Interviewer: The target is a halobacterial output domain-containing protein, and the binder is a 63-residue minibinder.

Target sequence: MTPTTDGQFRVLDVRGETARLADCETHEPVDVTLDGDAVRPGYRVDAALAWEDGTARFETLDVVERTLLGYADGVTNLFEVALDVWEEAKREGLGVNARTTYDTDSEPNGAVYTFAEQPGERDVFADLRAGALPLEPLVDRLQEHADPPHEVFVLRPATHDFVLVYLVASKESVLANTVRDTYDLPRPSEPEP

Starting binder: MKPKFKDDEEALKFALKLVEKAEKKSEKYSDWLGPFIDKMLSMIEELIKKGDYEEARRLARLF

This is the structural model for those sequences.
């Protein structure tokens, strides 16, 4: 009998035939070898993982949320809200800071988080992407106020010592498209699986 | 620089002081940080129980 792990997982990253998942309950990362499985970064799945030699594969897979997650390192031209949140974090001595964002009609449309980076300490960008730092609690907080699917962006500025996580409440919204255009994160042209 | 500790109790006290500092700063945090902070504290506590005080310290310094 092959050992299995059942639960809900957030797809953090897909590289070649490997997906990095985060368990939505424990937030522990796990790698899964893909065999024709169609997932994208950001998807939440209900799955059973079968284990062989410390390597997991999907035994069952049901995509239950098609939130998208994008990564860009070395970005420029930051949104003013992100810089304001970062300046507040620096002024107040906060390693982590956050703020709700609003559209031009003053309606909530997302949240911005800043994570300070210090020389010789964690690579926060890599750790969020790998699941060594938990991304899911940020999504959980957003979902208290907004229904999925969302678009979530992990961005590291070229000229500042922080990592930005921008959670856009509504997938394919004007804001999500603006972020993608600004940071050259186009959606794949193929239909979602 | 990584601290060297003479025993597990000294290492635990060091890690817990870092958590205490983060908790005091949390009075300034947005309520949007609540679930993240709760998870981070839980992760730090679990690392301390496993005796991985260096990783507990590294997580606590994020705050």

Where do they meet?

Designer: Nothing here is measured; every structure and every effect on binding is a model's prediction. The target offers a largely hydrophobic patch around V96, Y113, F115, P134 and L138, bordered by L94 and the charged E121, R122 and R141. The binder's second helix covers the patch, the end of its first meets L94, and its third faces E121 and R122.

Interviewer: Each step mutates the current lead, initially the starting binder. What is the expected outcome of R58F?

Designer: Binding is likely much impaired. In the binder's third helix, R58 forms a salt bridge with target E121, though it also sits near the like-charged R122. With phenylalanine, the complex cannot be modelled reliably. Losing the attraction probably costs more than relieving the repulsion gains.

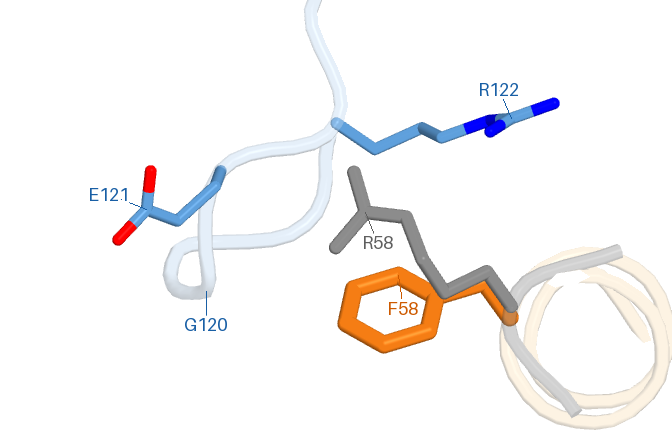
R58F beside target E121 and R122, with the old side chain gray, the new one orange and target residues blue. These views use one predicted model apiece and draw its polar contacts as dashes; only those that persist from model to model count as bonds in the text.

Interviewer: Would P35A tighten or loosen the grip?

Designer: Loosen it, by prediction. Binder P35, in the second helix, rests against target P137 and R141, and the alanine variant has no dependable placement. Proline's ring may supply both surface contact and a useful backbone constraint.

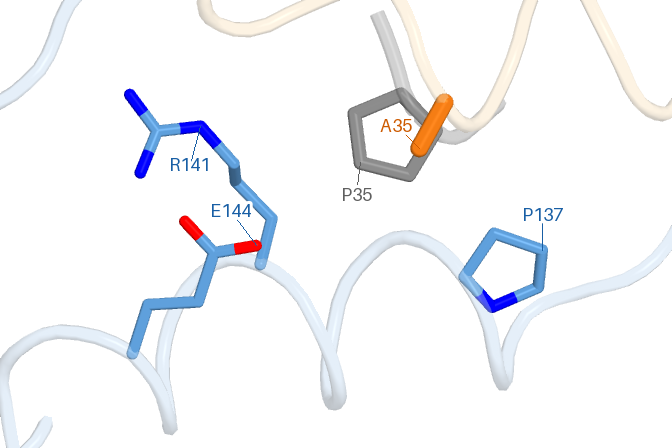
P35A near target P137 and R141.

Interviewer: Do L33F, F36Y and F63L together improve binding?

Designer: No, predicted binding is worse. Binder L33 and F36 cover the patch around target V96, while the terminal F63 shares a backbone hydrogen bond with target G95. Extra bulk or a hydroxyl might fit the patch poorly, but the new geometry is uncertain and no mutation can be singled out.

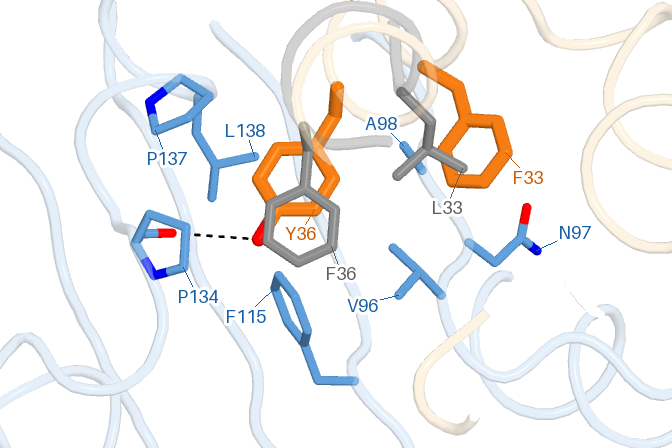
F36Y and L33F near target V96, A98 and F115.

Interviewer: Would dropping the Y29Q, P35A and F63L combination mean missing a better binder?

Designer: No, drop it; computed binding declines sharply. Binder Y29, in the loop after the first helix, leans on target L94. The variant has no clear docking position and fares worse than P35A alone, suggesting that Y29Q, F63L or both add harm.

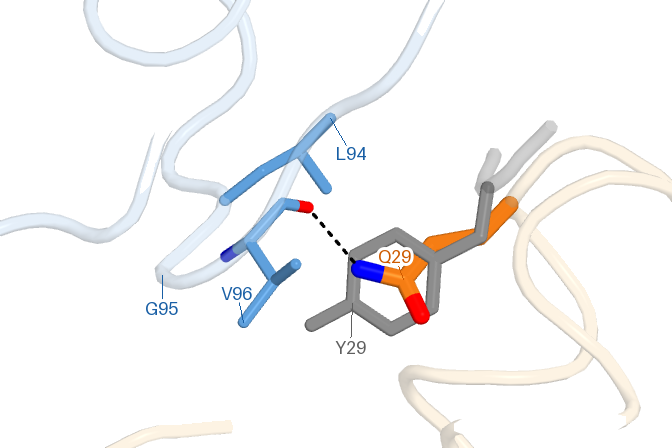
Y29Q beside target L94, G95 and V96.

Interviewer: Would S30F, W32S and L33I together bind weaker or stronger?

Designer: Much weaker, the model predicts. Binder S30 only grazes target A98, and L33 lies on the patch. Binder W32 hydrogen-bonds to target T100 and nestles among A111, R141, L142 and H145. Losing that broad ring is a plausible cause, though the mutations are confounded and the new contacts unresolved.

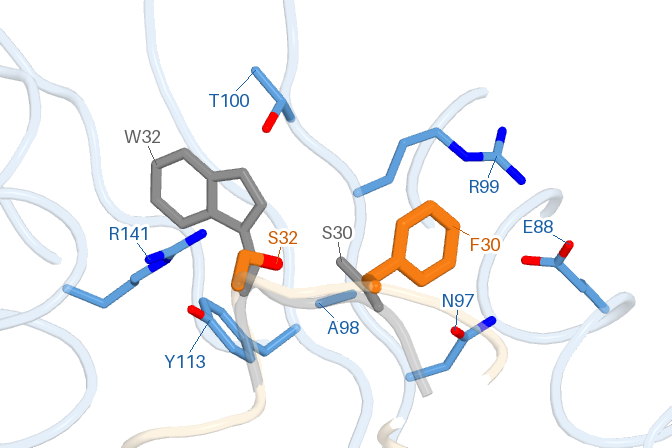
W32S and S30F near target A98, T100 and R141.

Interviewer: Is K28R predicted to improve on the current lead?

Designer: No, it is roughly equal. At the end of the first helix, arginine keeps lysine's contact with target L94 and adds a salt bridge to E92 and a hydrogen bond to its backbone. Meanwhile binder R58 loses its salt bridge to target E121, perhaps cancelling the gain. The starting binder remains the current lead.

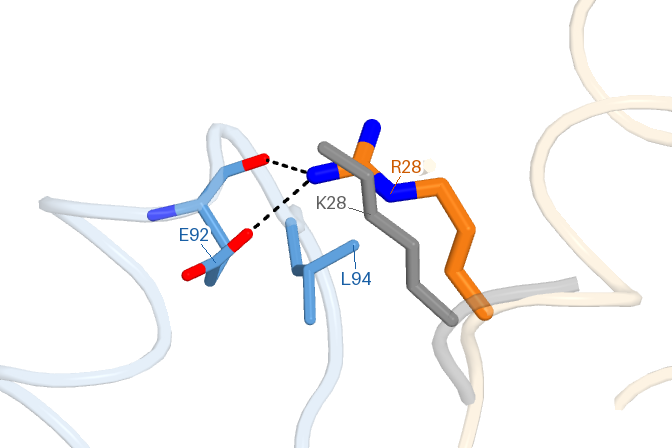
K28R beside target E92 and L94.

Interviewer: What is expected from L33V, I37A and K39W?

Designer: Binding is likely much improved, and this variant becomes the current lead. All three lie in the second helix. V33 keeps target V96 and N97 but gives up A98 and Y113. Position 37 has no steady target contact before or after. W39 retains target H27 and P134 and gains L133, losing P137 and lysine's hydrogen bond to the T26 backbone.

Elsewhere, binder W32 gains target A98 while easing off T100 and H145, binder R57 gains a salt bridge to target E121, and binder D31 loses one to target R141. Tryptophan may cover the nonpolar surface better than lysine, but the credit belongs to the set.

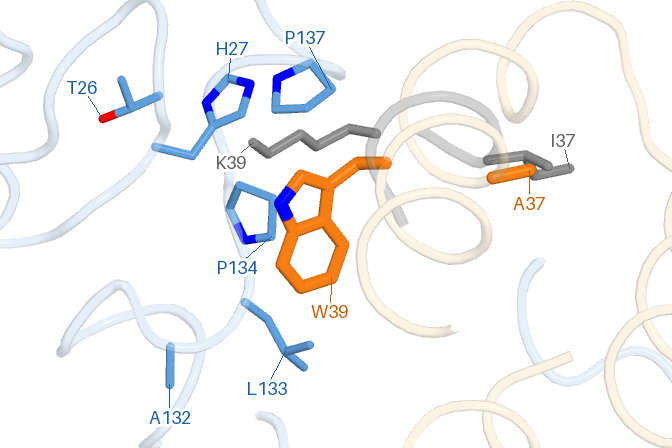
K39W and I37A with target H27, L133 and P134.

Interviewer: Would Y29F tighten or loosen the hold?

Designer: Tighten it, in the model, so F29 joins the current lead. Either ring lies against target L94. With the hydroxyl gone, binder S30 gains a hydrogen bond to the target's A98 backbone, and binder R58 bonds to the target's G120 backbone and settles against E121. The benefit may come from better seating overall.

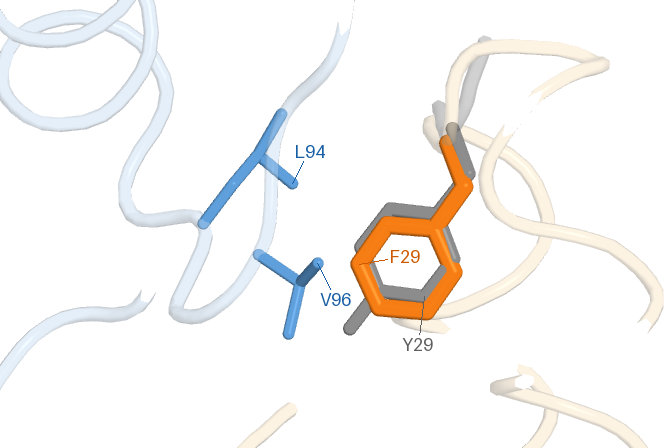
Y29F beside target L94 and V96.

Interviewer: Does W32I improve binding?

Designer: No, it makes predicted binding far worse. Isoleucine still touches target A98 and Y113 and keeps the backbone hydrogen bond to Y113, but loses A111, R141, L142 and the hydrogen bond to T100. Binder S30, R57 and R58 also lose polar contacts. A short branched chain apparently cannot replace tryptophan's reach and ring NH.

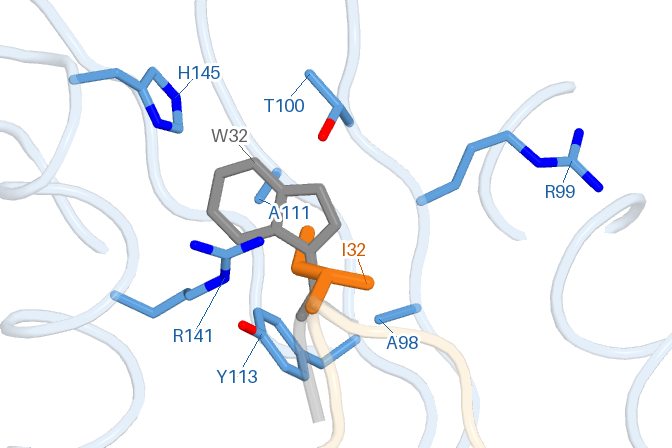
W32I among target T100, A111, Y113 and R141.

Interviewer: I'm tempted to skip M1G with R58F and F63L. Would I miss a better binder?

Designer: No, expected binding falls steeply. Binder M1 has no lasting target contact, whereas R58 engages target G120 and E121, and F63 bonds to target G95. The variant's placement is uncertain. R58F already hurt the starting binder, making it a suspect, though the others may contribute.

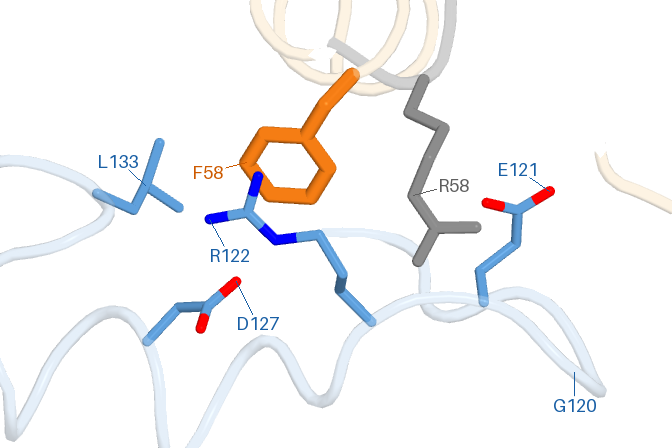
R58F near target G120, E121 and R122.

Interviewer: Would D31Q, V33Y and W39T bind weaker or stronger than the current lead?

Designer: Far weaker, by prediction. Q31 preserves the backbone hydrogen bond to target R141. Y33 only brushes target V96 and Y113, where valine sat against V96 and N97, and T39 trades target L133 for P137. Despite some gains elsewhere, binder W32 stops nestling against target Y113 and L142, and binder S30 loses its hydrogen bond. The helix may sit less well, but individual effects are unknown.

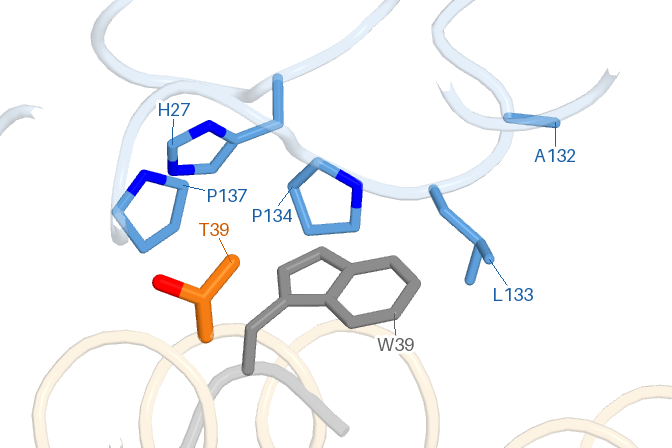
W39T near target H27, L133, P134 and P137.

Interviewer: Is F63L alone predicted to be an improvement?

Designer: No, a large step backward. The backbone hydrogen bond to target G95 survives, while binder R58 loses its bond to target G120 and its close fit against E121. The contacts at position 63 don't explain the drop. Perhaps phenylalanine helps position the third helix.

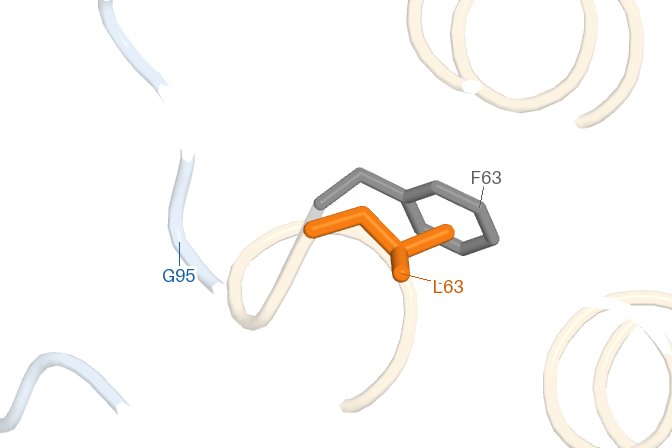
F63L beside target G95.

Interviewer: What is the expected outcome of M1G, S30V and W32L?

Designer: Binding is likely badly impaired, with no trustworthy arrangement of the complex. Binder M1 makes no steady contact, but the other mutations remove the serine hydroxyl and tryptophan ring that engage target A98 and T100. That agrees with W32I without isolating W32L.

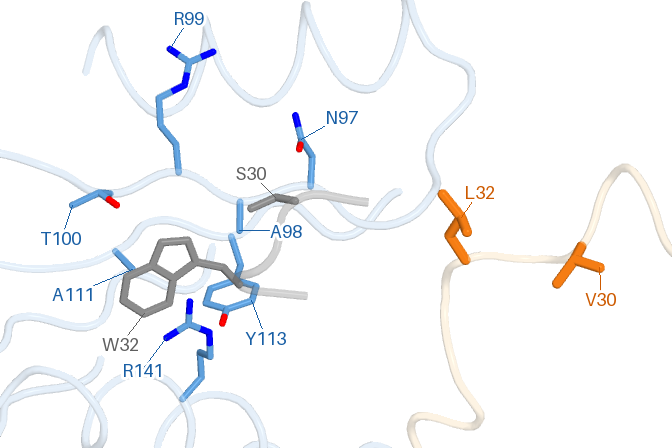
W32L and S30V laid onto the earlier design's pose, near target A98, T100 and Y113.

Interviewer: Would R58F alone tighten or loosen the current lead's grip?

Designer: Loosen it greatly, the model says, again without a settled binding position. Phenylalanine can neither pair with target E121's charge nor donate a side-chain hydrogen bond to G120. A large loss in both backgrounds suggests that this edge favors arginine's polar, positive tip.

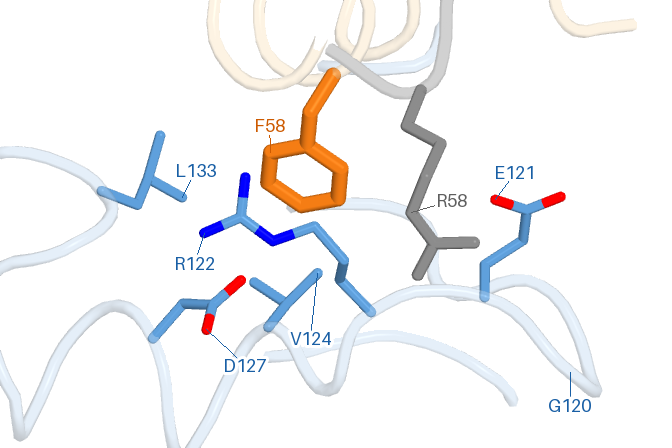
R58F with target G120, E121, R122 and V124.

Interviewer: Do F36R, E55Q and R58L improve binding?

Designer: No, computed binding is far worse, and the new contacts are unclear. F36R puts a charge where phenylalanine meets the nonpolar target residues V96, F115, P134 and L138. E55Q and R58L remove charges paired with target R122 and E121, respectively. Any of these could contribute.

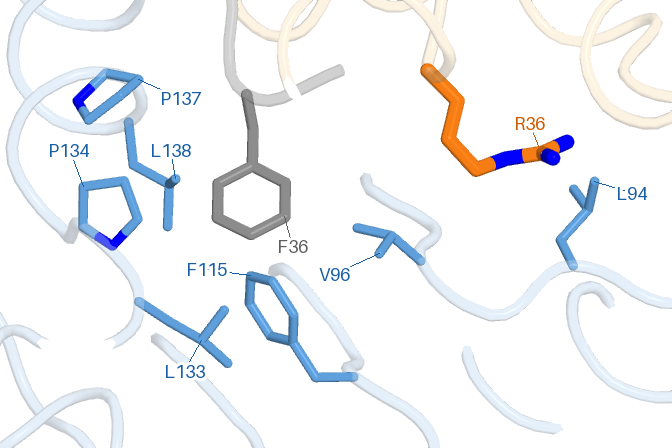
F36R laid onto the earlier design's pose, among target V96, F115, P134 and L138.

Interviewer: If I set aside S30V alone, would I miss a better binder?

Designer: No, predicted binding declines severely. Binder S30 hydrogen-bonds to the target's A98 backbone, and valine lacks its hydroxyl. Valine's branching might also strain the loop, although no reliable structure emerges to distinguish these explanations.

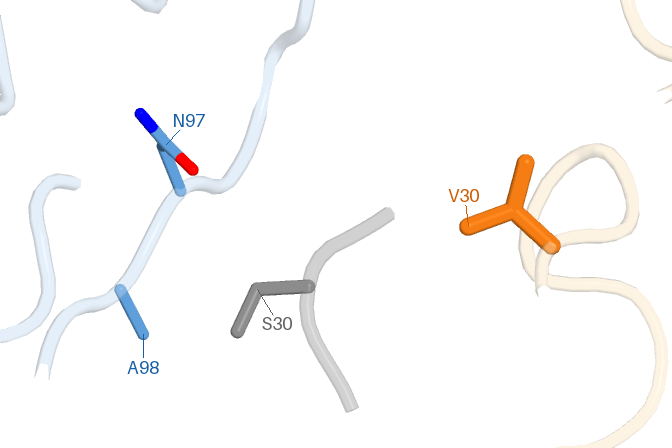
S30V laid onto the earlier design's pose, beside target N97 and A98.

Interviewer: Which design comes out best overall?

Designer: The one carrying Y29F, L33V, I37A and K39W. It has a confidently modelled interface and is predicted to bind far better than the start.

Final binder: MKPKFKDDEEALKFALKLVEKAEKKSEKFSDWVGPFADWMLSMIEELIKKGDYEEARRLARLF

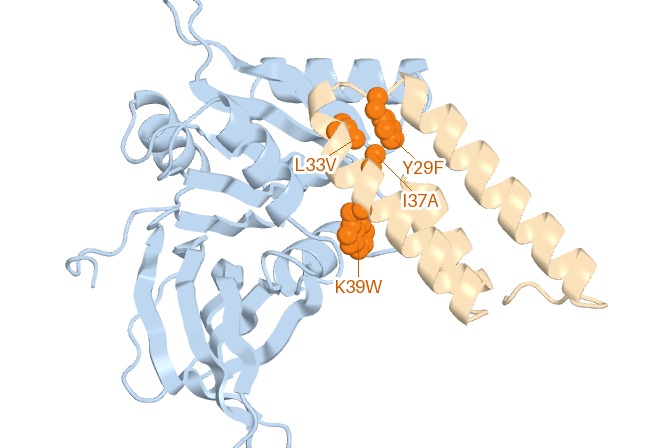
The final complex, with the target pale blue, the binder pale orange and side chains that differ from the start as orange spheres.

Interviewer: What does this target want from a binder?

Designer: The predictions favor a hydrophobic second helix. Binder W32 reaches target A111, Y113 and L142 and bonds to T100, while binder F36 covers the nonpolar patch and P35 meets target P137. Compact V33 and broad W39 are favored as a set with A37. In the preceding loop, phenylalanine is preferred at 29, against target L94, and a small hydrogen-bonding serine at 30.

Along the third helix, the favored design has complementary charges: binder R57, R58 and R61 face target E121, and binder E55 faces target R122, though only R58 is probed alone. The predictions argue against replacing W32 or F63 with smaller aliphatic residues, making S30 or R58 hydrophobic, or trading P35 for alanine. With less certainty, since these come only in combinations, they also disfavor aromatic bulk at 33 and polarity or charge at 36.